# A nanobody against a Bacillaceae nuclease domain

The surface this nanobody covers combines a stretch running from a short helix through a glycine-rich loop into a strand, a neighbouring loop bearing an exposed phenylalanine, and a polar patch with both positive and negative charges. It belongs to a Phage-Barnase-EndoU-ColicinE5/D-RelE like nuclease 3 domain-containing protein from Bacillaceae.

Target sequence: MENKYGENEYIFTTTDPIGREIRLKSSTFYKHITGGDHERTEFIGEEETIKKVIEDPKYILPDDPFDSSNTRERYIDLIDLRSFNTLKVLVVIVDHGTNDYGDIVTIMAKSRLNQESIKGGAVYVRTNKTRS

Starting nanobody: QVKLEESGGGLVQAGRSLRLSCAASEHLDSFPLLGWFRQAPGKERESVAVISNVLDITSYADSVKGRFTISRDNAKKTLYLQMNSLKPEDTAVYYCAARGRTAYGWDSWGQGTQVTVSS

The predicted pose of the binder on its target:
């Protein structure tokens, strides 16, 4: 697999539904997620799918709502991952740190949403896709 | 930034009740998350109770579940923590907190109010 980006280049920068800027770094995607660290090859070619979950998630949850210093959030939606020809719960973990950007740190596909994960509340929930 | 100010702390006998209030400078229903945290001497700050306005749910730490109730009054711009059946281990400084719509975490905090539960 050929990485067309410099290590510090961003594959995309986009905006979540509450107006925050979220980025996916080349090294995170090619080295950490799809590459040797985790070898999650099911996400190769799914950059646009990941981008859409950031832009229009079902949920944005604090990663740990009981940790007052937590800066990570989970962007969650039910997505048809074509590499598996099935529906998966895509979980995109974003670290906001103390700066003006959120950086995607990892991505997971799960068979179902753990209902315990939403008991700590949500920052955002998609209620209706009706357009005016 | 919302200003938060706690009141209602004090010394109370074990088994008794206390209600904490948190006055806010803005209406509370505009915040996705509201909460009470506490910090005992020599310990890390911990979550006690959370309201998610987005999901319209409340949640509690296991140690206070069934004894404490979080609530809000939007007209009075006030967040409450009703603490029943108090125990010495509930002794701590209690903080109210809010998370703004565009915030990157719990971004607004009160100064804290001391609660001391005697045996």
């Amino acid at each position: 697999m050929e990485n067309k980006y410099g290590e510090n280049e961003y594959i995309f920068t986009t905006t979540d539904p509450i107006g925050r800027e979220i980025r996916l770094k080349s090294s995170t995607f090619y080295k950490h997620i799809t590459g040797g660290d985790h070898e999650r090859t099911e996400f190769i070619g799914e950059e646009e799918t990941i981008k859409k979950v950031i832009e229009d998630p079902k949920y944005i949850l604090p990663d740990d709502p009981f940790d007052s210093s937590n800066t990570r959030e989970r962007y969650i939606d039910l997505i048809d991952l074509r590499s598996f020809n099935t529906l998966k719960v895509l979980v995109v973990i974003v670290d906001h740190g103390t700066n003006d950007y959120g950086d995607i740190v990892t991505i997971m596909a799960k068979s179902r949403l753990n209902q315990e994960s939403i008991k700590g509340g949500a920052v955002y929930v998609r209620t209706n896709k009706t357009r005016s | 930034q919302v200003k938060l100010e706690e009141s209602g702390g004090g010394l109370v006998q074990a088994g008794r009740s206390l209600r904490l209030s948190c006055a806010a400078s803005e209406h509370l229903d505009s915040f996705p998350l509201l909460g009470w945290f506490r910090q005992a001497p020599g310990k890390e700050r911990e979550s006690v109770a959370v309201i998610s306005n987005v999901l319209d749910i409340t949640s509690y730490a296991d140690s206070v579940k069934g004894r404490f109730t979080i609530s809000r009054d939007n007209a009075k711009k006030t967040l409450y923590l009703q603490m029943n059946s108090l125990k010495p281990e509930d002794t701590a400084v209690y903080y109210c907190a809010a998370r703004g719509r565009t915030a990157y975490g719990w971004d607004s905090w009160g100064q804290g109010t001391q609660v001391t539960v005697s045996s």

Every structure and binding effect described here is computed, and none is measured. Residues are numbered sequentially along each chain, without an antibody numbering scheme.

Of the nanobody's binding loops, CDR1 and CDR2 lie along the target's K119 to V125 stretch, while CDR3 reaches the polar patch of R20, E73 and H96. Framework residues rest against the target's F66 and S68. Swaps always refer to the nanobody, and each candidate is built from and compared with the current lead, initially the starting design.

## CDR1 and CDR2 along the glycine-rich stretch

The first candidate carries S52R and L55F and is far less likely to bind, by the model. In CDR2, S52 sits against the target's G121 and hydrogen bonds to the A122 backbone, while L55 touches the target's Y59, G121, A122 and V125. No reliable pose emerges for the candidate, plausibly because larger side chains crowd this close approach.

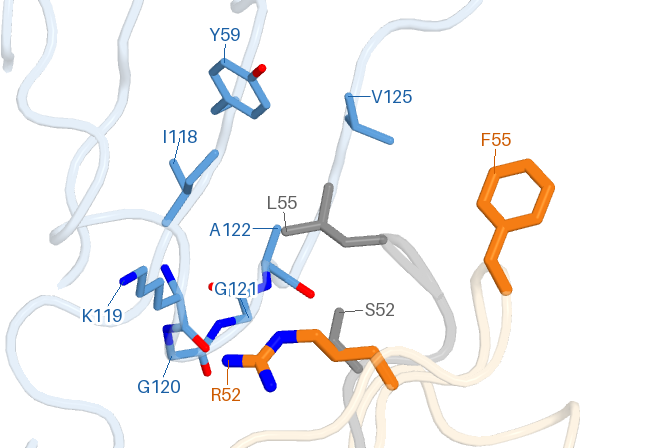
S52R and L55F laid onto the earlier pose near target Y59, G121, A122 and V125, with old side chains gray, new ones orange and target residues blue. Only one of the repeated predictions is pictured each time, with dashes for its possible hydrogen bonds; a bond that most other predictions lack is treated as absent in the text.

With L33K and V54I, the predicted chance of binding falls sharply, and the model cannot settle on a complex. L33 in CDR1 lies against the target's G121, and V54 spans its A122 to V125. Lysine brings charge to a nonpolar contact and isoleucine adds bulk, so either could be responsible.

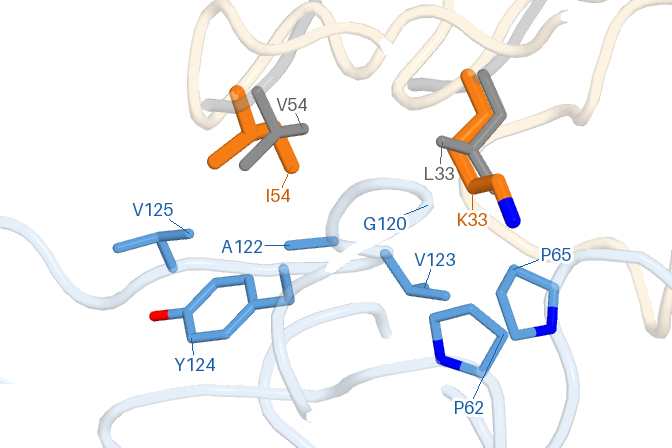
L33K and V54I beside target P62, P65 and A122 to V125.

Pairing V54W with R99T also leaves the nanobody much less likely to bind in the model, with no dependable placement. Tryptophan may be too large for valine's place on the target strand. Threonine cannot keep the salt bridge, an attraction between opposite charges, that R99 in CDR3 makes with the target's E73.

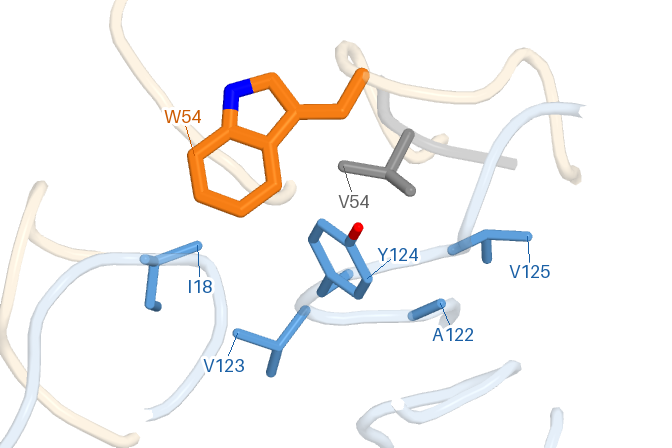
V54W beside target I18 and A122 to V125.

The model rates L33S, S52F, L55T and G105N together as far less likely to bind and finds no convincing pose. Both leucines near the target's G121 become small and polar, while S52 trades its hydrogen-bonding hydroxyl for a ring. G105 only grazes the target's N70, and its share in the loss is unknown.

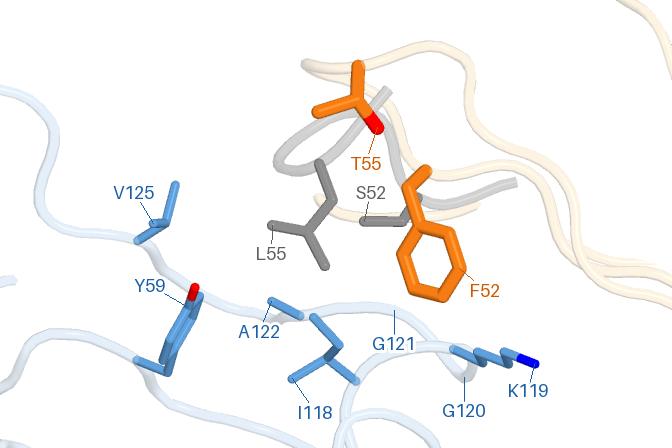
L55T and S52F laid onto the earlier pose near target Y59, G121, A122 and V125.

## CDR3 at the polar patch, with its CDR2 partners

P32N, V54P, A103L and Y104P give a candidate whose modelled prospects of binding are much poorer and whose position is unresolved. In the current lead, P32 and V54 both touch the target's V123. The A103 backbone hydrogen bonds to the target's R20, and Y104 lies against its R20 and H96 and bonds to its D100 backbone. Proline restricts backbone shape, so all three loops may be disturbed.

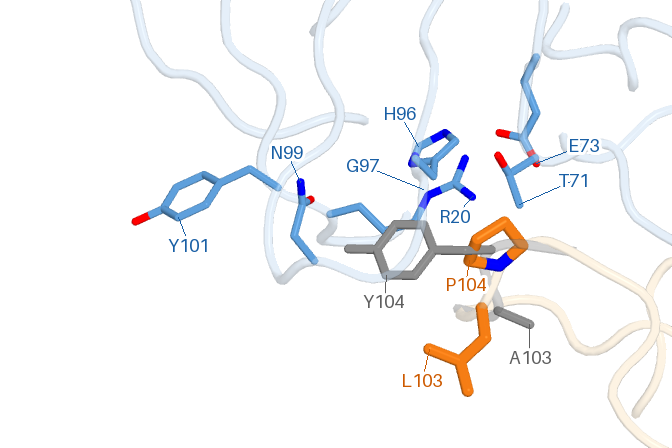
Y104P and A103L near target R20, E73 and H96.

Next come N53W and I57S, which the model judges far less likely to bind. N53 has no persistent target contact, whereas I57 leans on the target's K119. The candidate yields no trustworthy pose. Serine offers less nonpolar surface, but tryptophan could equally distort CDR2 from a position outside the interface.

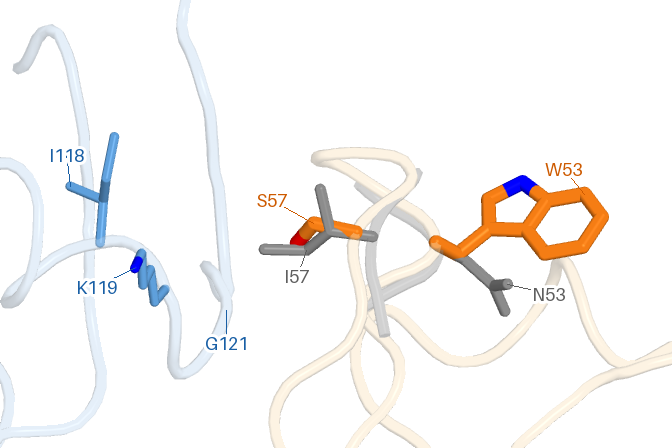
I57S and N53W near target I118, K119 and G121.

Combining I57R, R99L, Y104Q and G105T makes predicted binding much less likely, again without a settled complex. R57 would put a positive charge beside the target's K119, L99 cannot pair with its E73, and Q104 removes the ring from its R20 and H96. These possible costs cannot be separated.

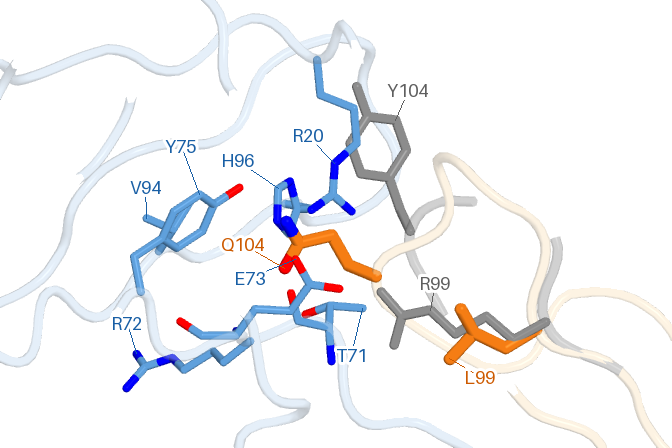
Y104Q and R99L laid onto the earlier pose near target R20, E73 and H96.

A candidate with L33I and L55N is less likely to bind, by the model, and cannot be placed with confidence. Isoleucine keeps position 33 nonpolar. Asparagine, however, puts an amide where leucine meets the target's Y59, A122 and V125, making it the likelier chemical mismatch.

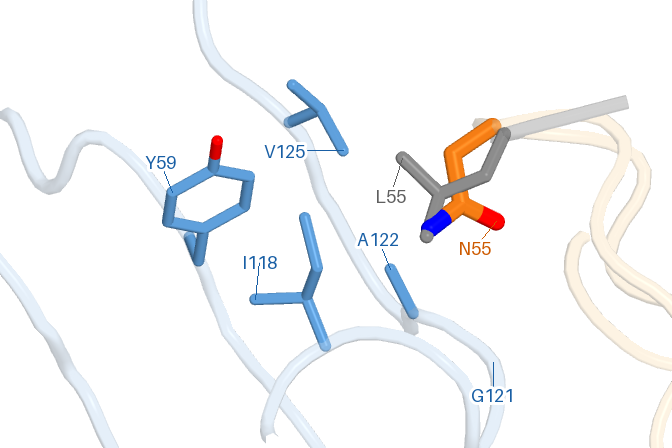
L55N beside target Y59, G121, A122 and V125.

For S52R with R99F, the computed likelihood of binding drops steeply and no clear pose remains. The pair removes both the serine that bonds to the target's A122 backbone and the charge that pairs with its E73. S52R has now appeared in two losing candidates, though never alone.

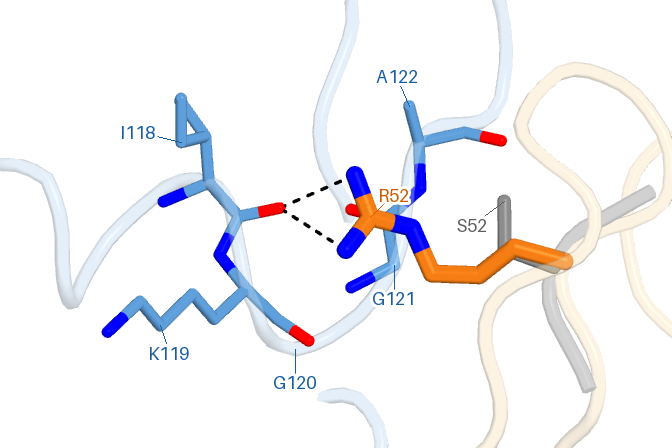
S52R beside target I118 to A122.

I57S and Y104P together make the nanobody more likely to bind, by the model, and this candidate becomes the current lead. S57 gives up the contact with the target's K119. P104 keeps the one with the target's H96 but loses those with its R20 and D100. Lost contacts do not explain a gain, though proline may hold CDR3 in a useful shape. Both swaps appeared in earlier losing candidates, so a failed combination does not condemn each member.

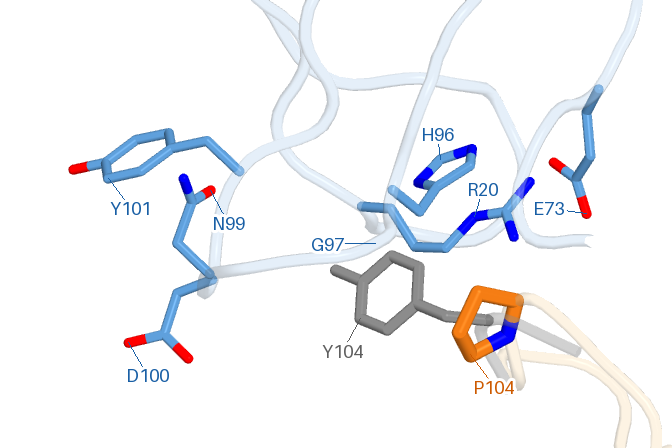
Y104P near target R20, E73, H96 and D100.

## CDR1 and CDR3 on neighbouring parts of the surface

Adding L33R and R99H lowers the modelled chance of binding. R33 leaves the target's G121 to touch its P62 and A122 and hydrogen bond to the backbone at P65 and G120, while the nanobody's W106 gains contact with the target's S68. H99 touches the target's V123, but the E73 salt bridge is gone, as is the close approach to the like-charged R20. The new contacts may not repay the lost bridge.

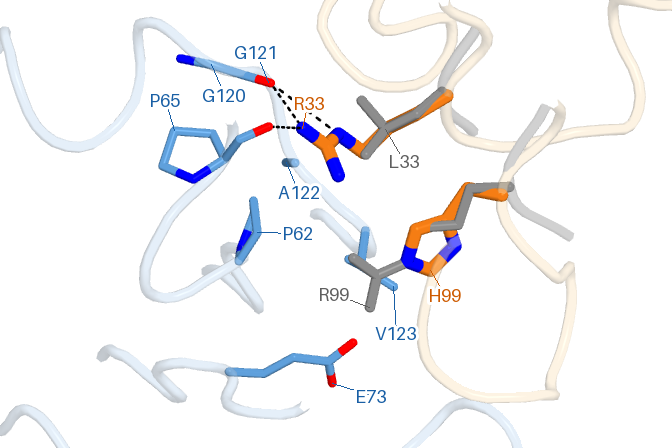
L33R and R99H among target P62, P65, E73 and G120 to V123.

L33A with L55I is much less likely to bind according to the model, which offers no firm pose. In the current lead, L33 meets the target's G121 and L55 covers its I118, G121, A122 and V125. Alanine may leave a gap, while isoleucine keeps leucine's size but branches closer to the backbone.

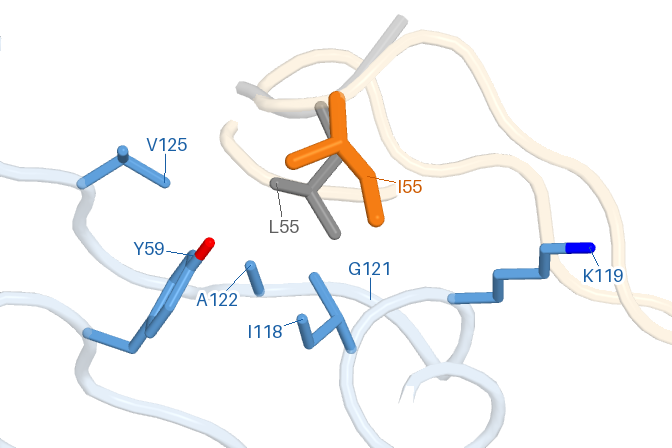
L55I beside target I118, G121, A122 and V125.

G100T and the reversal P104Y reduce the predicted likelihood of binding. The nanobody's position 100 makes no lasting contact either way. Y104 regains the target's R20 alongside H96, and the nanobody's V54 and R99 pick up the target's V123. Since added contacts accompany a loss, loop shape may matter more, through losing the proline, the flexible glycine or both.

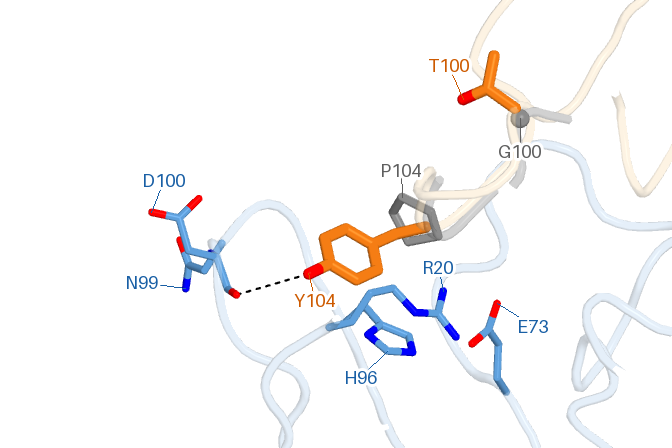
P104Y and G100T near target R20, E73, H96 and D100.

With L33I, N53T, L55I and G105I, the model finds binding more likely, and all four pass into the current lead. I33 shifts from the target's G121 to its P62, I55 keeps leucine's partners, and T53 stays clear of the target. I105 reaches the target's T98.

Elsewhere, S57 gains a hydrogen bond to the target's K119 backbone, and S59 meets its F66. R99 touches the target's P62 and moves away from its R20, while framework W109 loses the target's S68. The interface appears to resettle, and no single swap can take the credit.

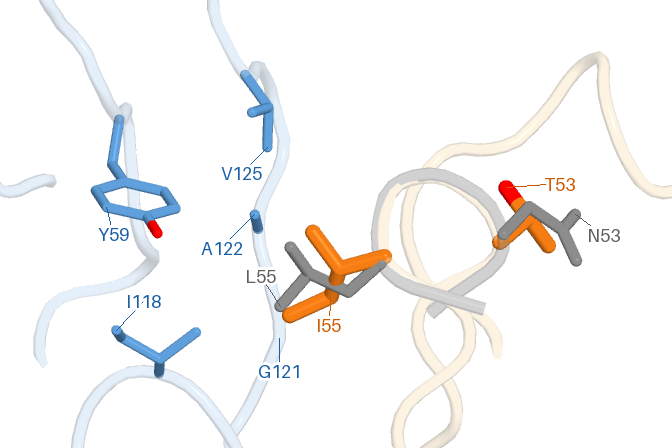
L55I and N53T near target I118, G121, A122 and V125.

## The F66 loop and the flanking contacts

V50Q and I105Y yield a candidate that is less likely to bind, by the model. V50 in CDR2 rests on the target's F66, whereas Q50 turns to its P65 and hydrogen bonds to the backbone there. Y105 only brushes the target's T71 instead of meeting T98. The nanobody's R99 and P104 also lose their respective contacts with the target's P62 and E73. One new hydrogen bond may be poor compensation for this packing.

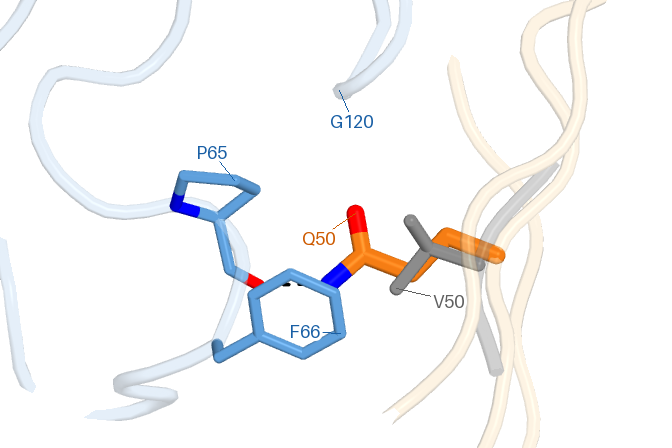
V50Q beside target P65, F66 and G120.

Under S57L and R99V, modelled binding becomes far less likely and the pose uncertain. Leucine has no hydroxyl to offer the target's K119 backbone, and valine cannot form the bridge to its E73. The starting design accommodates a nonpolar residue at 57, which points suspicion toward R99V without proving it.

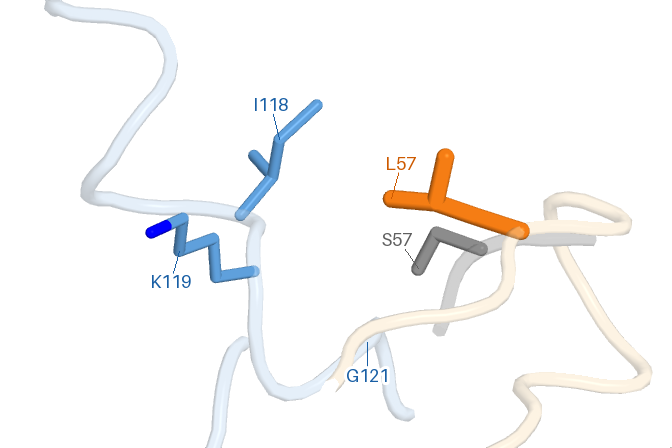
S57L near target I118, K119 and G121.

The swaps S59D and W106Y raise the predicted chance of binding, and both join the current lead. D59 still touches the target's F66, and Y106 still touches its S68. The nanobody's T102 gains contact with the target's R20, but R99 again comes near that like charge and loses the target's P62. P104 and I105 lose the target's E73 and T98, respectively. Aspartate might benefit from the target's nearby K119, but no salt bridge appears, and the contacts leave the gain unexplained.

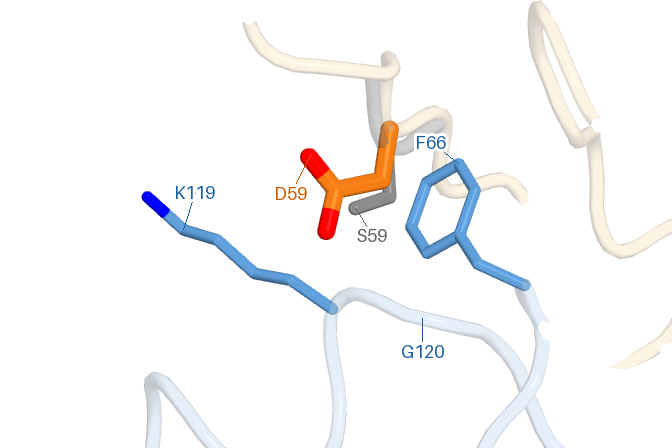
S59D near target F66, K119 and G120.

Introducing S52D and T102G makes binding much less likely in the model, with no credible pose. Aspartate would bring a charge into serine's close fit at the target's G121 and A122. Glycine could in principle keep the backbone hydrogen bond that T102 makes to the target's R20, but it removes the side chain and may loosen CDR3.

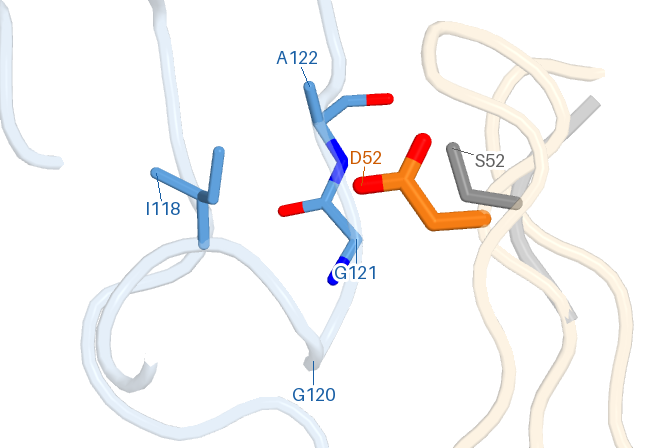
S52D laid onto the earlier pose near target G120, G121 and A122.

## The assembled interface

The best design overall carries L33I, N53T, L55I, I57S, S59D, Y104P, G105I and W106Y. By the model, it is far more likely to bind than the starting nanobody, although its predicted interface is only moderately confident.

Final nanobody: QVKLEESGGGLVQAGRSLRLSCAASEHLDSFPILGWFRQAPGKERESVAVISTVIDSTDYADSVKGRFTISRDNAKKTLYLQMNSLKPEDTAVYYCAARGRTAPIYDSWGQGTQVTVSS

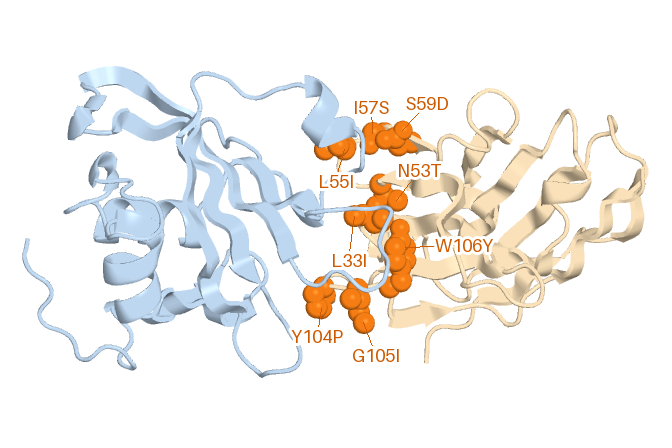
The whole final complex, with the target pale blue, the nanobody pale orange and side chains that differ from the start as orange spheres.

Along the target's G121 to V125, the predictions favor a close, mostly nonpolar fit: nanobody P32, valine at 54, and leucine or isoleucine at 33 and 55. Small polar residues serve the exposed backbone, with S52 bonding to the target's A122 and S57 to its K119. The target's F66 is covered by S47, V50 and D59, and its S68 by the aromatic F37 and Y106.

At the polar patch, the predictions favor arginine at nanobody position 99, paired with the target's E73 despite the nearby R20. They also favor a CDR3 that sets T102 against the target's R20 and P104 against its H96.

The changes to avoid, by these predictions, are bulk or charge at nanobody position 52, replacement of V54 or R99, and polar or very small residues at 33 and 55. Every candidate with such a change fares worse, although each carries other swaps too, so the evidence is firmer for the combinations than for any single position.